Q: What is the target, and where is the site?

A: It is an Ig-like domain-containing protein from Chelicerata, possibly a single domain of it. The site spans several strands, neighbouring loops and a short helical stretch. All structures and binding effects here are computed, not measured.

Q: The target sequence is: MNLPCDIQSTIPDDEVYLVLWYKDEIAMPIYSLDARRGKLGQARHASSEELTGRSFFSAKEHPAVLQIDRISLDDEGIYRCRVDFKKARTRHSAILVTVVGK

The starting nanobody, numbered sequentially rather than by an antibody scheme, is: QVQLVESGGGSVQAGGSLRLSCAASGSTDDNRVMGWFRQAPGKEREGVAALLRRKGLAYYADSVKGRFTVSLDNAKNTVYLQMNSLKPEDTALYYCAAGAALVLSRTKPEGWDYWGQGTQVTVSA

Co-folded model of the target and the binder:
């Protein structure tokens, strides 16, 4: 499952500082990419215990994607992506995930 | 195949309320997510609210959170949008949408499979 998030700035020579993923109404991010100390290739990735070992945020694609493998019914929900830039305003987007059960 | 028919649009003064309805007919496998979009003149269509039918989870755009409530009547296969404390900025053509895709954007119309014809909401100062 690939969850898209556009991380390209509308301002020239801007930088991505943070990408934070949230699920449902939970305040704690389920995935974070911290690029404040360098470029995206040197960013620090962290995930919740529920996503450990089965998730990765790829900035190589346009739009960028949060990859989640081995999906189950528990993965159904509302995912929010927050992107903090150096110059541009914080970007928010939201994705609904439905999972077809057996 | 899902067919969507909106109703309940109209004109109201700022601070007023309206209730939109969207009656869905057809396969329940094709409308696992139902939602509302709006398009103001000169603007792109934007997601307003959405409901995951199985879990009953609701999403709201920040601009309407606390003022709008989405709900479902499963027996009538009808989704509602209760709009309270309306502002002139809420003036738009409101669309009902439905989808069954694994991943749907609530802020963008791409990937939503079925659309209603729209119902106009006008909020005067």
């Amino acid at each position: 499952m690939n969850l898209p998030c556009d991380i390209q700035s509308t301002i020239p020579d801007d930088e991505v500082y943070l990408v934070l993923w949230y699920k449902d109404e939970i305040a704690m991010p389920i995935y974070s990419l911290d690029a404040r100390r360098g470029k995206l290739g040197q960013a620090r990735h962290a995930s919740s215990e529920e996503l450990t070992g089965r998730s990765f945020f790829s900035a190589k694609e346009h739009p960028a994607v949060l990859q989640i493998d081995r999906i189950s019914l528990d993965d159904e929900g509302i995912y929010r992506c927050r992107v903090d830039f150096k110059k541009a305003r914080t970007r928010h987007s939201a994705i609904l995930v439905t999972v077809v059960g057996k | 195949q899902v067919q969507l028919v909106e109703s309940g649009g109209g004109s109201v003064q700022a601070g007023g309320s309206l209730r939109l309805s969207c009656a869905a007919s057809g396969s329940t496998d094709d409308n696992r997510v139902m939602g509302w979009f709006r398009q103001a003149p000169g603007k792109e269509r934007e997601g307003v609210a959405a409901l995951l039918r199985r879990k009953g989870l609701a999403y709201y755009a920040d601009s309407v959170k606390g003022r709008f409530t989405v709900s479902l009547d499963n027996a009538k296969n009808t989704v509602y949008l209760q709009m309270n404390s309306l502002k002139p900025e809420d003036t738009a053509l409101y669309y009902c949408a439905a989808g069954a895709a694994l991943v749907l954007s609530r802020t963008k119309p791409e990937g939503w499979d079925y659309w209603g014809q729209g119902t106009q909401v006008t909020v005067s100062a």

What does the first edit, R106V in the binder's CDR3, do?

A: It brings a large predicted gain and is kept. The starting design has no reliable placement, whereas Val106 hydrogen-bonds backbone to backbone with target Ala94 and rests against Ala94 and Leu96. A compact nonpolar side chain probably suits this patch better than long, charged arginine.

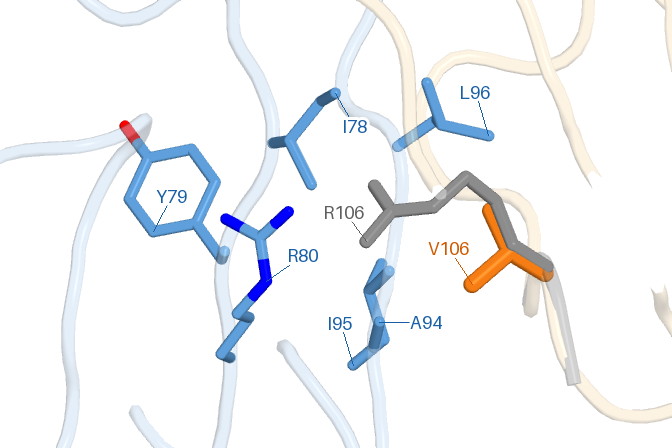
R106V near target Ala94 and Leu96, with the old side chain gray, the new one orange and target residues blue. These views use one predicted model apiece and draw its polar contacts as dashes; a bond that most other predictions lack is treated as absent in the text.

Q: Next, in CDR3, V103P with L104F?

A: The pair is predicted to destabilize the complex severely and is dropped. Val103 had nestled against target Met1, Leu3 and Ile95, while Leu104 made a backbone hydrogen bond with Leu96. Now no dependable pose emerges. Proline may distort the backbone pairing, or phenylalanine may crowd it.

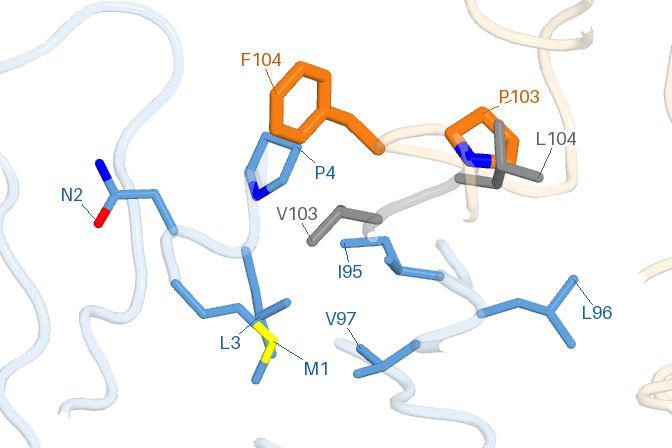
V103P and L104F laid onto the earlier pose, near target Met1, Leu3, Ile95 and Leu96.

Q: And A58D in CDR2, with V106N?

A: This is a poorer predicted binder, so both edits go. Asn106 retains valine's contacts but puts a polar amide against nonpolar target Ala94 and Leu96, a plausible cost. Asp58, like alanine, only grazes the target. Neither edit is isolated.

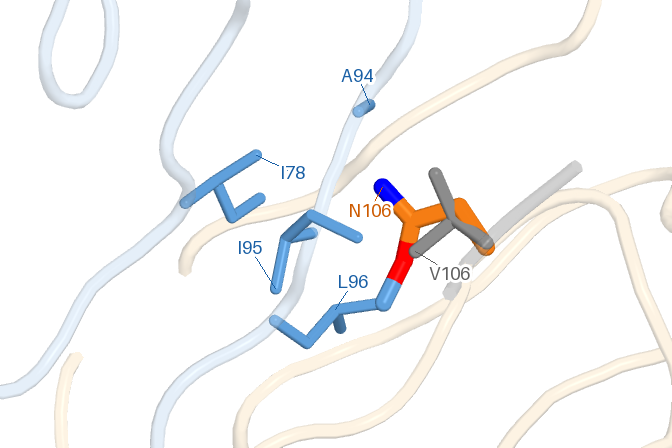
V106N near target Ala94 and Leu96.

Q: What about L102S and P109L in CDR3?

A: Together they are expected to help, and both stay. Ser102 gives up leucine's contacts with target Met1 and Val99 but preserves the backbone hydrogen bond with Thr98. Position 109 has no lasting target contact either way. Binder Arg54 gains contact with target Leu73 while other contacts disappear, leaving the gain unexplained.

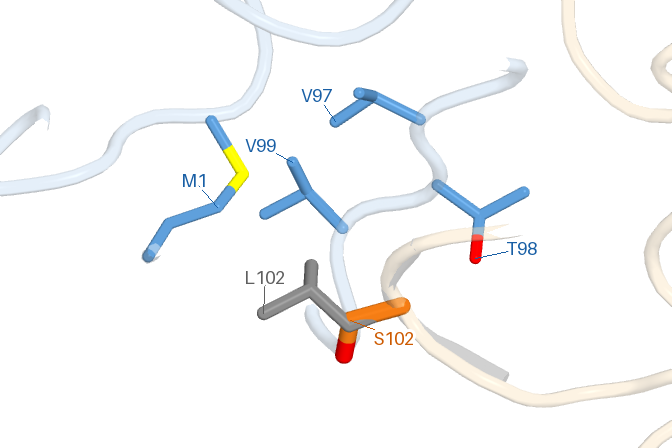
L102S near target Met1, Thr98 and Val99.

Q: How does A58W fare?

A: It is a predicted loss and is discarded. Tryptophan merely brushes target Ile78, as alanine did. Binder Ala50 and Leu57 gain contacts, but Trp112 leaves target Leu96, suggesting that the large ring shifts the fit.

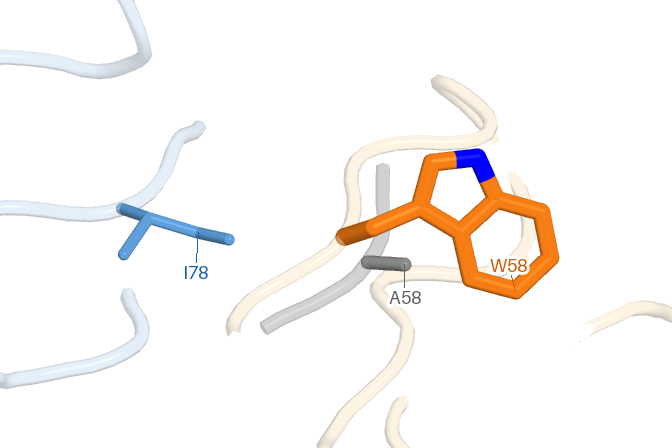
A58W near target Ile78.

Q: And Y59F in CDR2?

A: Predicted binding is essentially unchanged, and tyrosine stays. Both rings lie against target Ile78 and Ala94, so the hydroxyl appears dispensable.

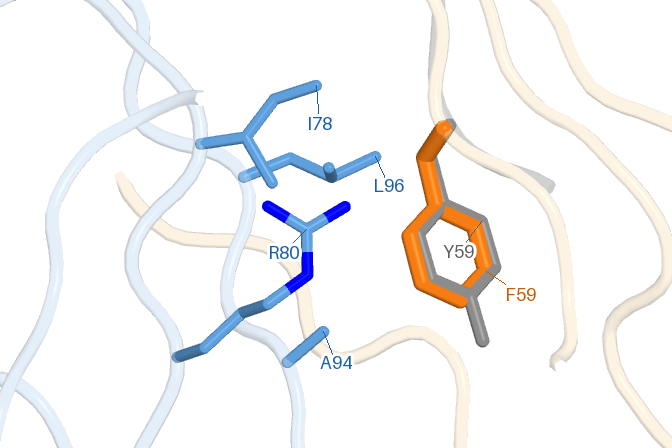
Y59F near target Ile78 and Ala94.

Q: What follows from K55R in CDR2 with A101L in CDR3?

A: They are expected to hurt and are left behind. Arg55 still contacts target Glu76 and sits near the like charge of Lys23, but loses lysine's hydrogen bond to the Leu73 backbone. Leu101 keeps alanine's backbone hydrogen bond to Thr98. The lost bond may matter, though either edit could be responsible.

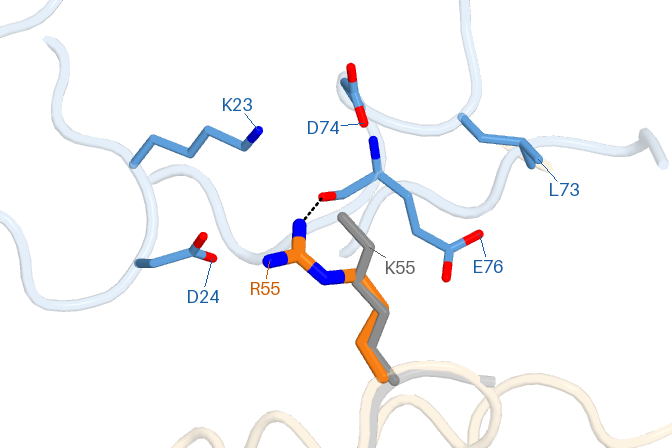
K55R near target Lys23, Leu73 and Glu76.

Q: How about S102M with V103D?

A: The pair is predicted to destabilize the complex and is rejected. Met102 reaches target Met1, but Asp103 loses valine's close fit against Met1 and Leu3, and binder Arg32 loses its hydrogen bond to Thr98. A charge among nonpolar residues is probably unwelcome, although methionine may also contribute.

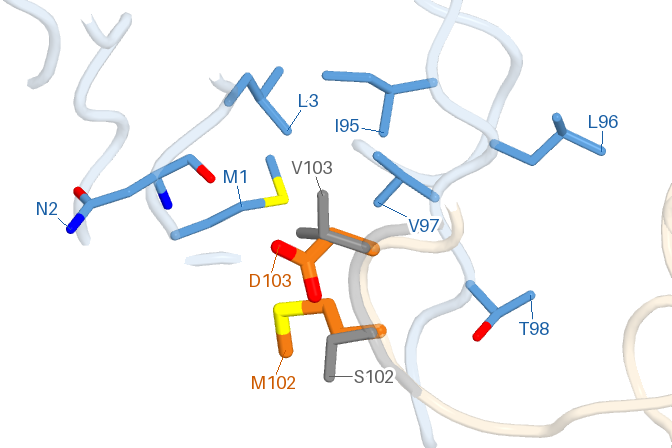
V103D and S102M near target Met1, Leu3 and Thr98.

Q: And L52I in CDR2, with L104V?

A: The result is a better predicted binder, and both carry forward. Ile52 adds target Glu76 and Thr98 to leucine's contacts with Gly77 and Leu96, while Val104 maintains the backbone bond with Leu96. Binder Arg54 gains a hydrogen bond to the Val99 backbone, though Val106 and Trp112 lose side-chain contacts. Isoleucine may fit better, and valine favors strand geometry, but their contributions cannot be separated.

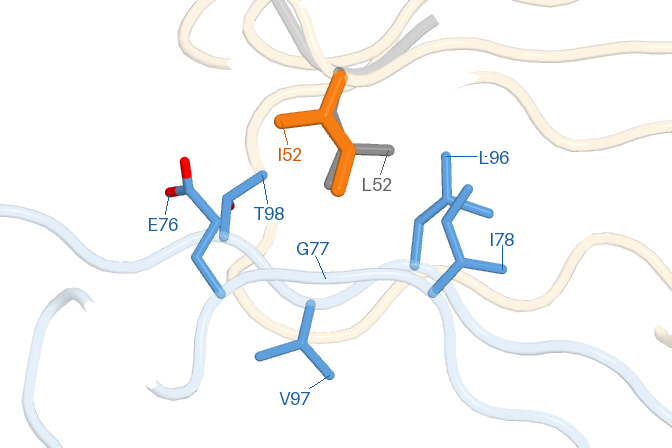
L52I near target Glu76, Gly77, Leu96 and Thr98.

Q: What do S105T and G111H do in CDR3?

A: They are predicted to stabilize the complex and are adopted. Thr105 skims target Pro4 as well as serine's neighbours Ala94 and Ile95, while position 111 still has no steady contact. Binder Val106 settles back against Ala94 and Leu96, and Leu57 against Ile78, while Ile52 and Thr107 each lose a contact. Either edit might help by shaping the loop.

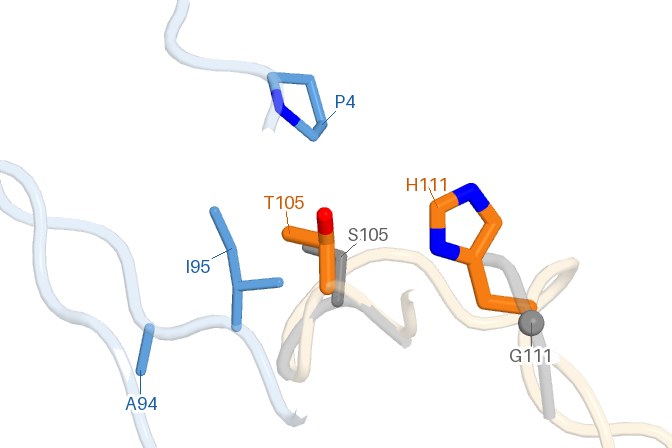
S105T and G111H, with target Pro4, Ala94 and Ile95.

Q: And T107N, also in CDR3?

A: It is a predicted gain and joins the best design so far. Neither residue touches the target consistently, so contacts offer no explanation.

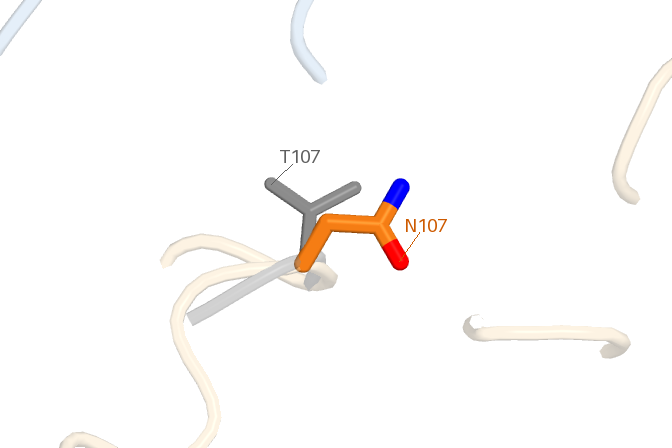
T107N, with no target residue close enough to draw.

Q: What happens with S102M and V104M?

A: Predicted binding is poorer, so neither is kept. The backbone bonds with target Thr98 and Leu96 persist, Met102 reaches Met1, and binder Val103 gains Leu3. Added contact does not account for a loss; long, flexible side chains may suit this stretch poorly.

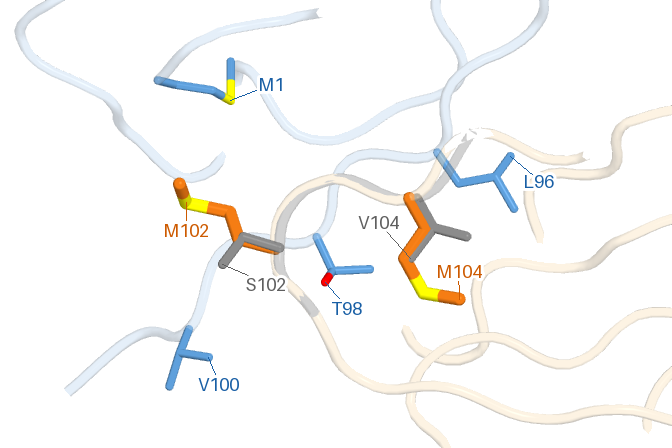
S102M and V104M near target Met1, Leu96 and Thr98.

Q: How do A58P and V104T compare?

A: They make little predicted difference and are not adopted. Pro58 remains peripheral, and binder Leu57 loses target Ile78. Thr104, shaped much like valine, preserves the backbone bond with Leu96.

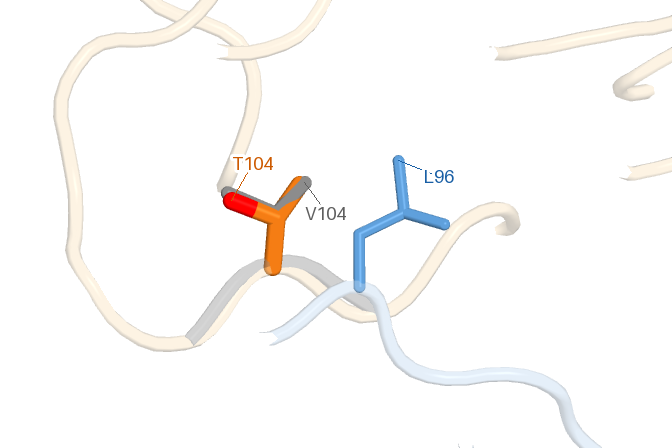
V104T near target Leu96.

Q: And A58L with V106M?

A: This pair is expected to hurt and is set aside. Leu58 hardly reaches the target, and Met106 retains valine's contacts with Ala94 and Leu96. Binder Trp112 loses Leu96, however, and Ile52 trades Thr98 for Ile78 and Leu96. The longer methionine may disturb its neighbours.

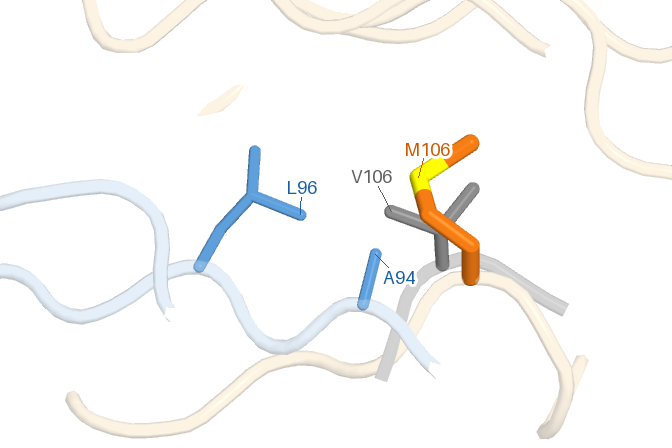
V106M near target Ala94 and Leu96.

Q: What if A58L accompanies Y59F?

A: The prediction is about level, and the best design so far stands. Leu58 stays at the margin, Phe59 preserves the ring contacts with target Ile78 and Ala94, and binder Lys55 moves from Lys23 to bond with the Leu73 backbone. Leucine's apparent tolerance here points toward Met106 as the previous round's problem.

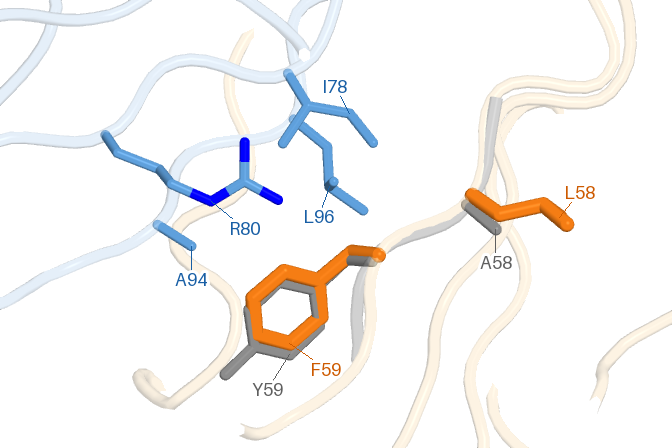
Y59F and A58L near target Ile78, Arg80 and Ala94.

Q: And S102G?

A: No real change is predicted, and serine stays. Glycine makes the same backbone bond with target Thr98, and binder Val103 gains Leu3. The serine side chain seems unnecessary.

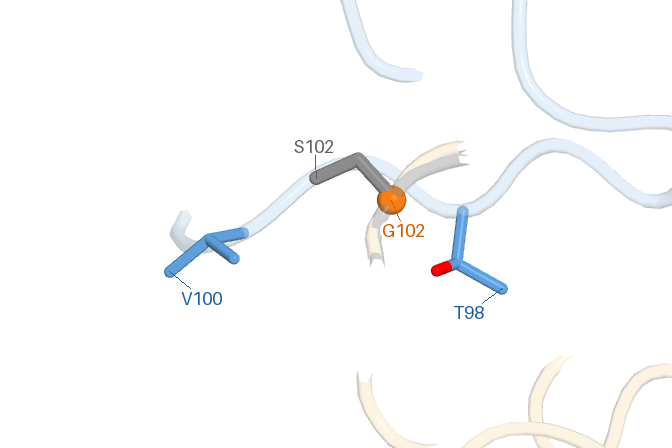
S102G near target Thr98 and Val100.

Q: Which design is best overall?

A: The one from the T107N round, a far better predicted binder than the start, with a confidently modelled interface. It carries L52I, L102S, L104V, S105T, R106V, T107N, P109L and G111H.

Its sequence is: QVQLVESGGGSVQAGGSLRLSCAASGSTDDNRVMGWFRQAPGKEREGVAALIRRKGLAYYADSVKGRFTVSLDNAKNTVYLQMNSLKPEDTALYYCAAGAASVVTVNKLEHWDYWGQGTQVTVSA

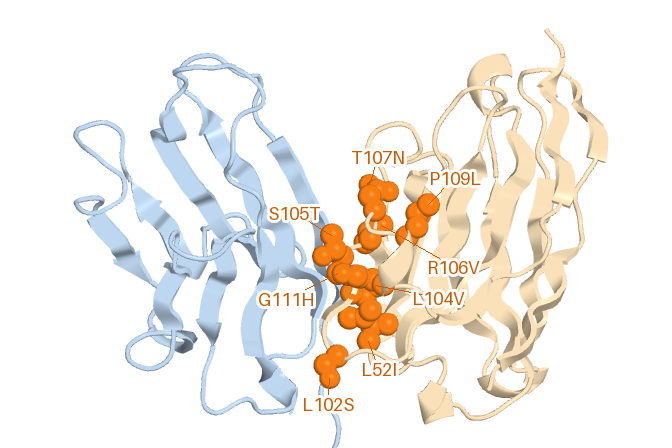
The final complex, with the target pale blue, the binder pale orange and side chains that differ from the start as orange spheres.

Q: What does this target want from a binder?

A: The predictions favor a CDR3 that pairs like a strand, with binder positions 102, 104 and 106 bonding to the backbone of target Thr98, Leu96 and Ala94. They favor a small residue at 102, valine or threonine at 104, and compact, nonpolar valine at 103 and 106. Binder Thr105 meets target Ile95, Val33 and Trp112 cover Leu96, and Arg32 and Ala101 hydrogen-bond to Thr98.

In CDR2, they favor nonpolar Ile52 by target Gly77, Leu57 and an aromatic ring at 59 against Ile78, and basic Arg54 and Lys55 at Glu76, where Arg54 forms a salt bridge.

They argue against arginine at 106 and tryptophan at 58. On the weaker evidence of paired edits, they also disfavor proline or aspartate at 103, asparagine or methionine at 106, and bulky side chains at 102 and 104.